The target is acyl carrier protein phosphodiesterase from Gammaproteobacteria.

Target sequence: MNWLAHTLLSKNNIEYQLGNVLADPLRGAAWKGASQSLIEGMKMHKAIDKFTDKHPVLTLSKSKLGSKGHLKGVVLDLLYDHFLSQNWQAYCRYDLTDFLLVFNRKAFVSSRDYPDKAKRIVSRMAETNLLGNYQTFNGLIIALERIDQRLSARTHARETATQYLPVLEQHYDDLKADFTAFFPELVVYFKNHQLGSANNHCLL

Starting nanobody, numbered sequentially along the chain: EVQLVESGGGLVQAGGSLGLSCSASGLTISDYTNGWYRQAPGKQREFVARINRYGSIYYADTVKGRFTISRDNAKNTVYLQMNSLKPEDTAVYYCSSASIELGDYWGQGTLVTVSS

The two are predicted to dock like this:
Amino acid sequence: MNWLAHTLLSKNNIEYQLGNVLADPLRGAAWKGASQSLIEGMKMHKAIDKFTDKHPVLTLSKSKLGSKGHLKGVVLDLLYDHFLSQNWQAYCRYDLTDFLLVFNRKAFVSSRDYPDKAKRIVSRMAETNLLGNYQTFNGLIIALERIDQRLSARTHARETATQYLPVLEQHYDDLKADFTAFFPELVVYFKNHQLGSANNHCLL
Amino acid sequence: EVQLVESGGGLVQAGGSLGLSCSASGLTISDYTNGWYRQAPGKQREFVARINRYGSIYYADTVKGRFTISRDNAKNTVYLQMNSLKPEDTAVYYCSSASIELGDYWGQGTLVTVSS
């Protein structure tokens, strides 16, 4: 799952949500003086990724993208966030636009005292409403193009994220069904997890 | 005090129609996302229809083309018109007004029973 899912699969606490988002770009390492809530959010990120990566439905979805490829995981993470965006009303009490307006505002304020790298990531995410850009298929295309711009020349010559667009379109409904079967299990996992919560969240 | 009061539930035969209303007091519905959810016995509550404060409307795939959500801001009331009803539409229907800044409110529910 990508950053949008991680903001929803969080306690209703901005520091926890930011920890859940920042886990990947900071390689799971919080800074000295980071809040306990932020550290818990980073740990929850790892638990969500572990649950997701070993889930049989994810294996099924990856096989639909083909037998080879190192980028299949990251492509599916973005696609699943796209499906979450489109079906948001099934999983969250609040409208996606309003959820993100509040998240971005709190994230900007809360990050003012963060170290430069974390502050820059959060500020750019909030200012551009990055998490709101996956709702359309065109927004997904743009996200995949951004991955390709960051690939080494050697990797780009062998595999791109955008090369999966034809197979994503071909299997769009099947992959959406996979997400729909998978995501409720991930929600239950979060609600029952020691670092998660049964009631302190924005989930339905 | 905030109250959401559903009305219009009842027994209807398959293929029939039913209109639900949700009258709000203590809040202004145009400041909220307004929606309808349903819960069948032994099942989890599920999304049916929603209209956000920007006017965008969303439906569950299972009700698209059959159900219509609307609202009347002057009457502070949200509506759900249900057409071509099926036995699987049998549930308690809840209206909801939700705002991450202003709070979440639910009605007590109105029972809709669709007989074959």

Every structure and binding effect described here is a computed prediction, not a measurement.

Suppose someone changes the binder's Ala98 to Asp and Asp104 to Ile, both in CDR3. Is that an upgrade for binding?

Prediction: No, a large downgrade. The new Asp98 forms a salt bridge with target Arg93 and a hydrogen bond to target Tyr94, but Ile104 gives up those same interactions and only grazes Arg93. The loss at 104 may outweigh the gain, though this step does not separate the mutations.

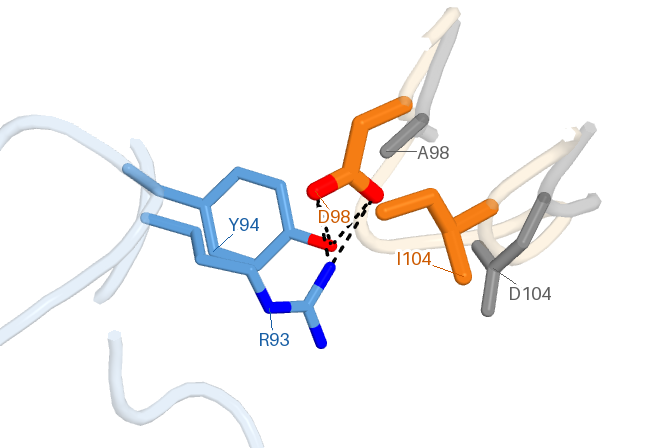
Ala98 to Asp and Asp104 to Ile near target Arg93 and Tyr94, with the old binder overlaid on the new pose (old side chains gray, new ones orange, target residues blue). The close-ups each come from a single predicted structure, whose polar contacts are dashed; the text counts only contacts that most of the models share.

Is the Asn52 to Tyr variant, in CDR2, worth pursuing for binding?

Prediction: No, it is expected to bind far worse. Asn52 rests against target Asp95 and hydrogen-bonds to it. With Tyr, the binder cannot be placed reliably, perhaps because the ring is too bulky for this spot.

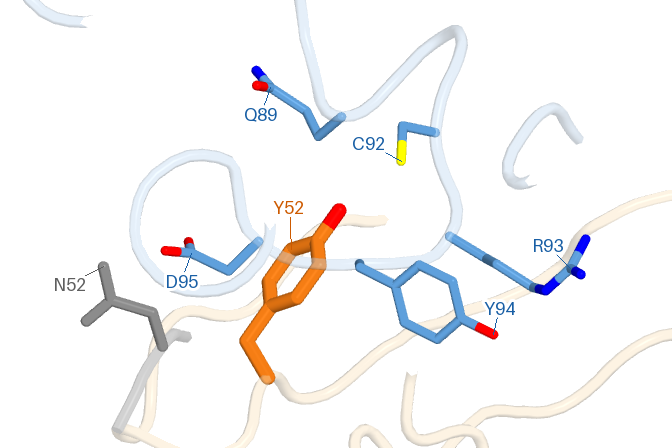
Asn52 to Tyr, with target Gln89 and Cys92 through Asp95.

What verdict describes the binding consequence of Glu101 to Asp, in CDR3?

Prediction: Decline. Glu101 lies against target Val102 and forms a salt bridge with target Arg105. Asp keeps the charge but loses the bridge and most of the packing, which suggests it is too short.

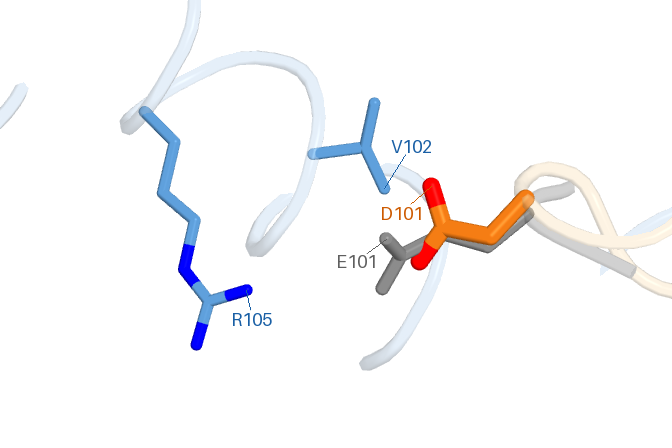
Glu101 to Asp, with target Val102 and Arg105.

Were the binder to carry Ile100 to Arg, in CDR3, how would it fare against the target?

Prediction: Likely worse than the parent sequence, the best design so far. Ile100 sits on a hydrophobic patch of target Tyr94, Phe99 and Val102. Arg reaches target Cys202 and hydrogen-bonds to target Asn12, but it leaves Phe99 and brings positive charge near target Lys106, apparently a poor trade.

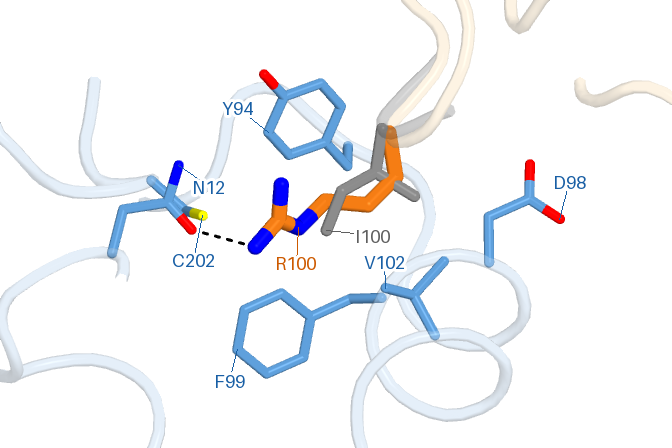
Ile100 to Arg, with target Asn12, Tyr94, Phe99, Val102 and Cys202.

Would Thr33 to Asn, in CDR1, together with Ile100 to Val make the binder better?

Prediction: Probably not; it looks worse. Position 33 only brushes the target with either side chain. The smaller Val100 keeps target Tyr94 and Val102 and meets target Asp98, but loses Phe99. That may be the cost, although Asn33 could contribute.

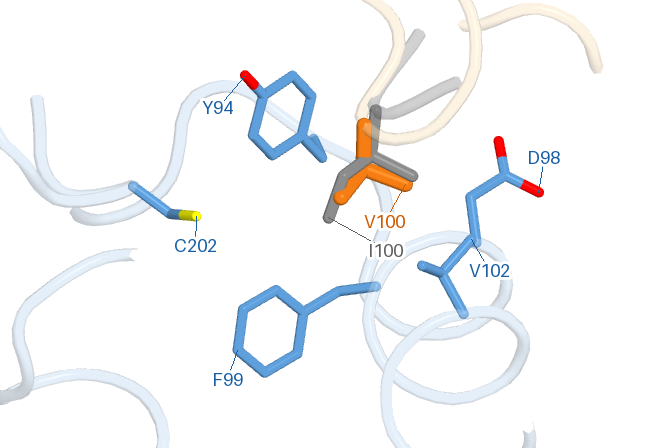
Ile100 to Val, with target Tyr94, Asp98, Phe99, Val102 and Cys202.

What does Glu101 to Tyr do to affinity for the target?

Prediction: It sharply lowers the computed affinity. The ring lies against target Asp98 and Val102, but the salt bridge to Arg105 is gone, again pointing to a need for a long acidic side chain. Binder Tyr54 also loses its contacts with target Thr97 and Asp98.

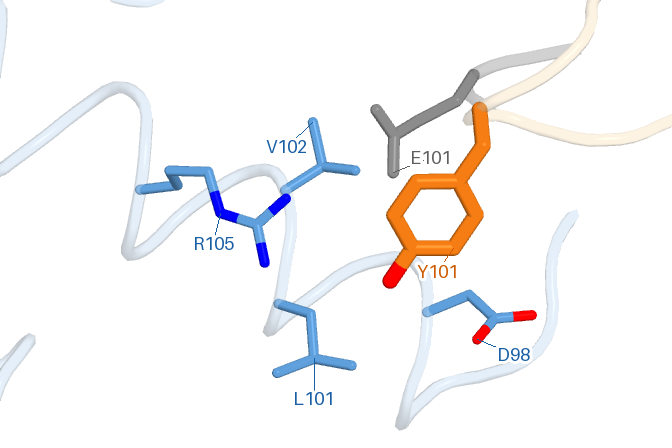
Glu101 to Tyr, with target Asp98, Leu101, Val102 and Arg105.

Suppose someone changes the binder's Ala98 to Glu. Is that an upgrade for binding?

Prediction: Yes, an upgrade, and this variant becomes the parent sequence. Where Ala touches target Tyr94, Glu lies along target Arg93 and forms a salt bridge with it. Elsewhere, binder Tyr58 gains target Ala90, while binder Phe47 lets go of Gln89, and Tyr54 of Thr97 and Asp98. The new charge pair seems to outweigh these losses.

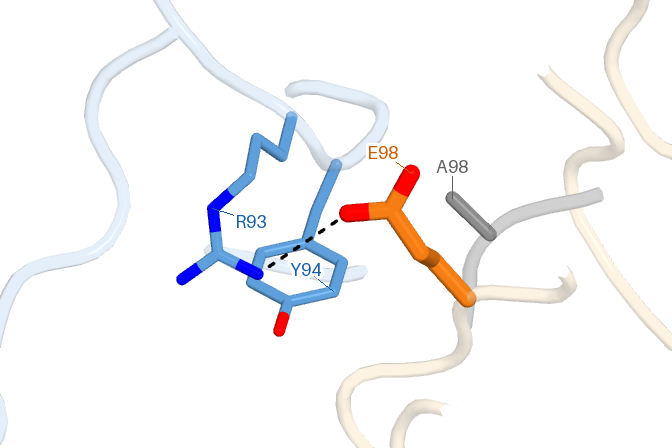
Ala98 to Glu, with target Arg93 and Tyr94.

Is the Arg50 to Trp variant, in CDR2, worth pursuing for binding?

Prediction: No, its modelled binding is much worse. Arg50 hydrogen-bonds to the backbone of target Gln89 and Cys92. Trp still leans on Gln89 but loses those bonds, which probably explains the drop, even though binder Tyr54 picks up contacts with target Asp95 and Asp98.

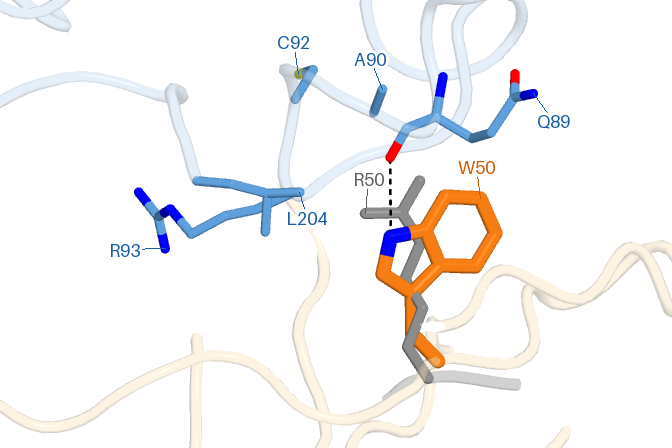
Arg50 to Trp, with target Gln89, Ala90, Cys92, Arg93 and Leu204.

What is the binding consequence of Ile29 to Val, in CDR1, plus Ile100 to Val?

Prediction: Decline. Position 29 has no lasting contact with the target before or after, while Val100 again loses target Phe99. Seeing this in two different pairings suggests that Ile's extra carbon matters, though neither step tests Val100 alone.

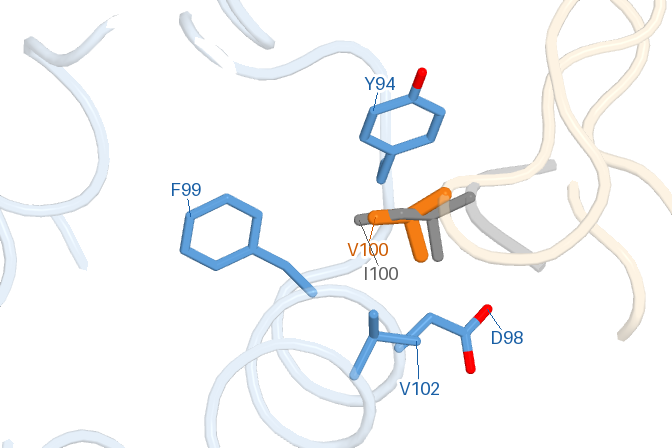
Ile100 to Val, with target Tyr94, Asp98, Phe99 and Val102.

Were the binder to carry Arg50 to Ala, how would it fare against the target?

Prediction: Likely far worse than the parent sequence. The modelled complex becomes uncertain, and a methyl group cannot supply Arg's hydrogen bonds to the backbone of target Gln89 and Cys92. With both a large and a small replacement faring badly, those bonds seem to matter more than size.

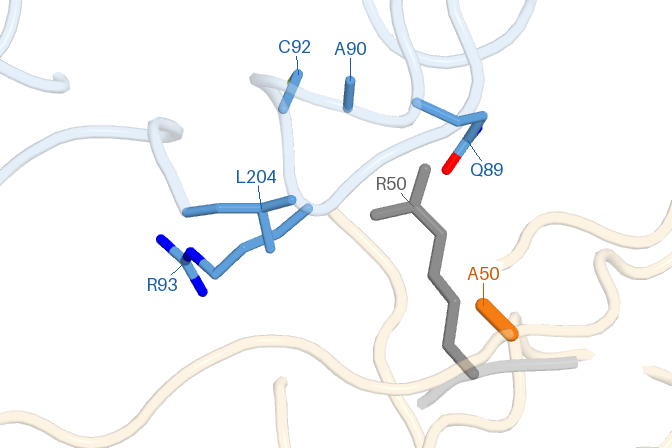
Arg50 to Ala, with target Gln89, Ala90, Cys92, Arg93 and Leu204.

Would Glu101 to Lys together with Asp104 to Ser make the binder better?

Prediction: Probably not; it looks much worse. Lys101 still touches target Val102 but sets a positive charge beside target Arg105, where Glu makes a salt bridge. Ser104 keeps the hydrogen bond to target Tyr94 but loses the bridge to Arg93. Either mutation could hurt on this basic stretch of the target.

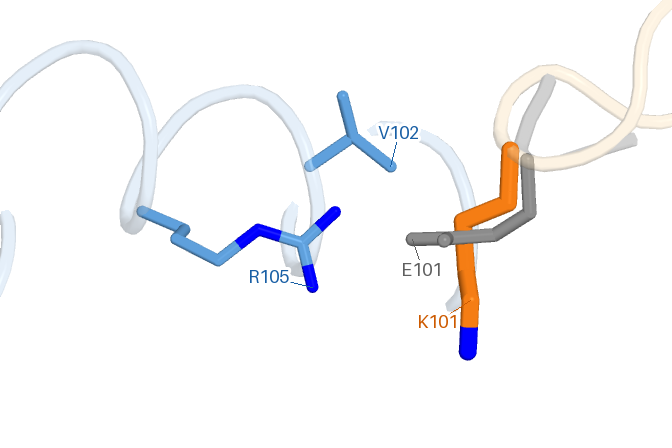
Glu101 to Lys, with target Val102 and Arg105.

What do Tyr54 to Gln, in CDR2, and Ser99 to Asp, in CDR3, together do to affinity?

Prediction: They raise the computed affinity, and both join Glu98 in the parent sequence. The contacts do not explain why. Position 54 only skims target Asp95 either way, and position 99 trades a faint touch on target Tyr94 for a seemingly unfavorable place near the like charge of target Asp98. Neither mutation can be credited alone.

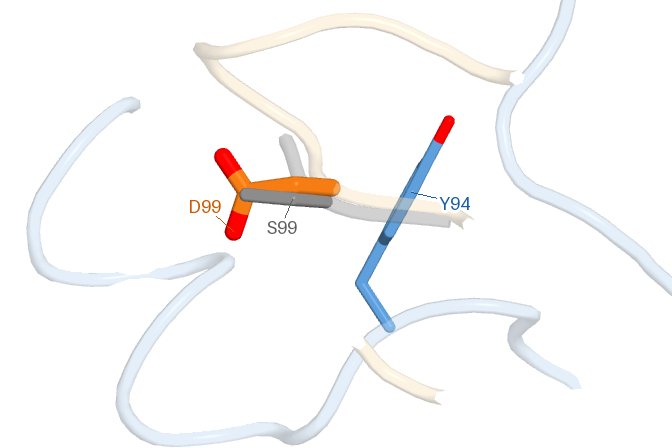
Ser99 to Asp, with target Tyr94.

Suppose someone changes Ile100 to Leu and Asp104 to Tyr. Is that an upgrade for binding?

Prediction: No, a steep downgrade. In the parent sequence, Ile100 covers the hydrophobic patch and Asp104 holds target Arg93 and Tyr94. The variant has no dependable placement, so its contacts are unknown. Leu's different branching, Tyr's lack of charge, or both could be responsible.

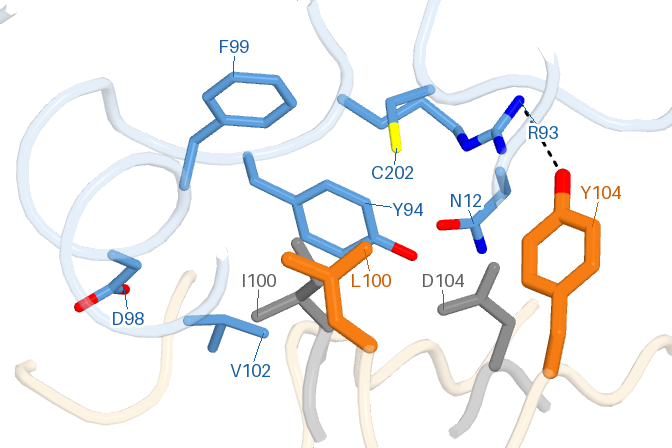
Ile100 to Leu and Asp104 to Tyr, with target Arg93, Tyr94, Asp98, Phe99 and Val102.

Is changing the binder's Glu98 to Ala, its starting residue, worth pursuing for binding?

Prediction: No, it is expected to bind far worse. Ala regains contact with target Tyr94 but loses the salt bridge to Arg93. Binder Tyr58 also leaves target Ala90, and binder Tyr37 replaces Phe47 against target Leu204. This reversal isolates Glu98 and supports the idea that its charge pair matters.

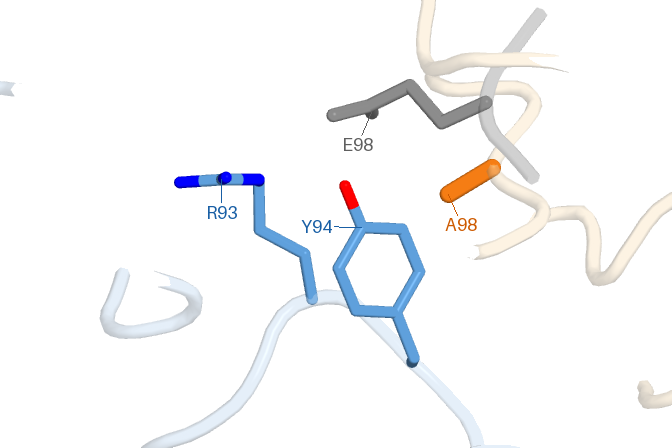
Glu98 to Ala, with target Arg93 and Tyr94.

How would you sum up the binding consequence of the binder's Asp99 to Pro?

Prediction: A large decline. Pro removes the like charge near target Asp98, yet the binder no longer settles into a reliable pose. Its rigid ring may distort the loop that presents Glu98, Ile100 and Glu101, so this step does not show that Asp itself helps.

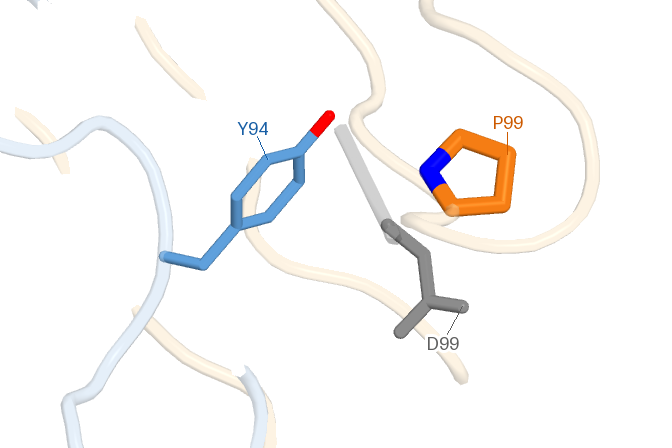
Asp99 to Pro, with target Tyr94.

The best design overall carries Tyr54 to Gln, Ala98 to Glu and Ser99 to Asp. It is predicted to bind far better than the starting nanobody, with a confidently modelled interface.

Final sequence: EVQLVESGGGLVQAGGSLGLSCSASGLTISDYTNGWYRQAPGKQREFVARINRQGSIYYADTVKGRFTISRDNAKNTVYLQMNSLKPEDTAVYYCSSEDIELGDYWGQGTLVTVSS

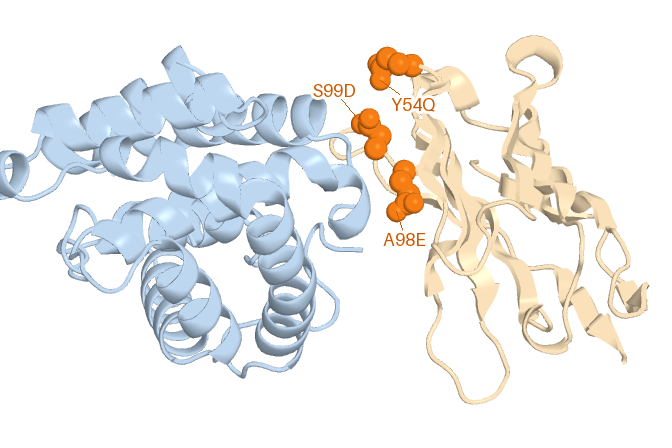
The final complex, with the target pale blue, the binder pale orange and the side chains that differ from the start as orange spheres.

Against this target, the predictions favor a CDR3 with acidic side chains around a hydrophobic center. Binder Glu98 and Asp104 pair with target Arg93, Asp104 also hydrogen-bonds to Tyr94, and Glu101 has the length to reach target Arg105. Between them, Ile100 fits against target Tyr94, Asp98, Phe99 and Val102.

In CDR2, they favor Arg50 for bonding to the target backbone and the small, polar Asn52 for target Asp95. Binder Arg53 pairs with target Asp98, Tyr58 covers Gln89 and Ala90, and framework Phe47 meets Leu204, though no step tests these positions. Gln54 and Asp99 are favored as a pair, for unclear reasons.

The predictions argue against replacing Arg50, putting a bulky ring at 52 or proline at 99, shrinking or charging Ile100, shortening Glu101, and removing the negative charge at 98 or 101. The charge at 104 is probably worth keeping too, although it is only ever changed alongside another mutation.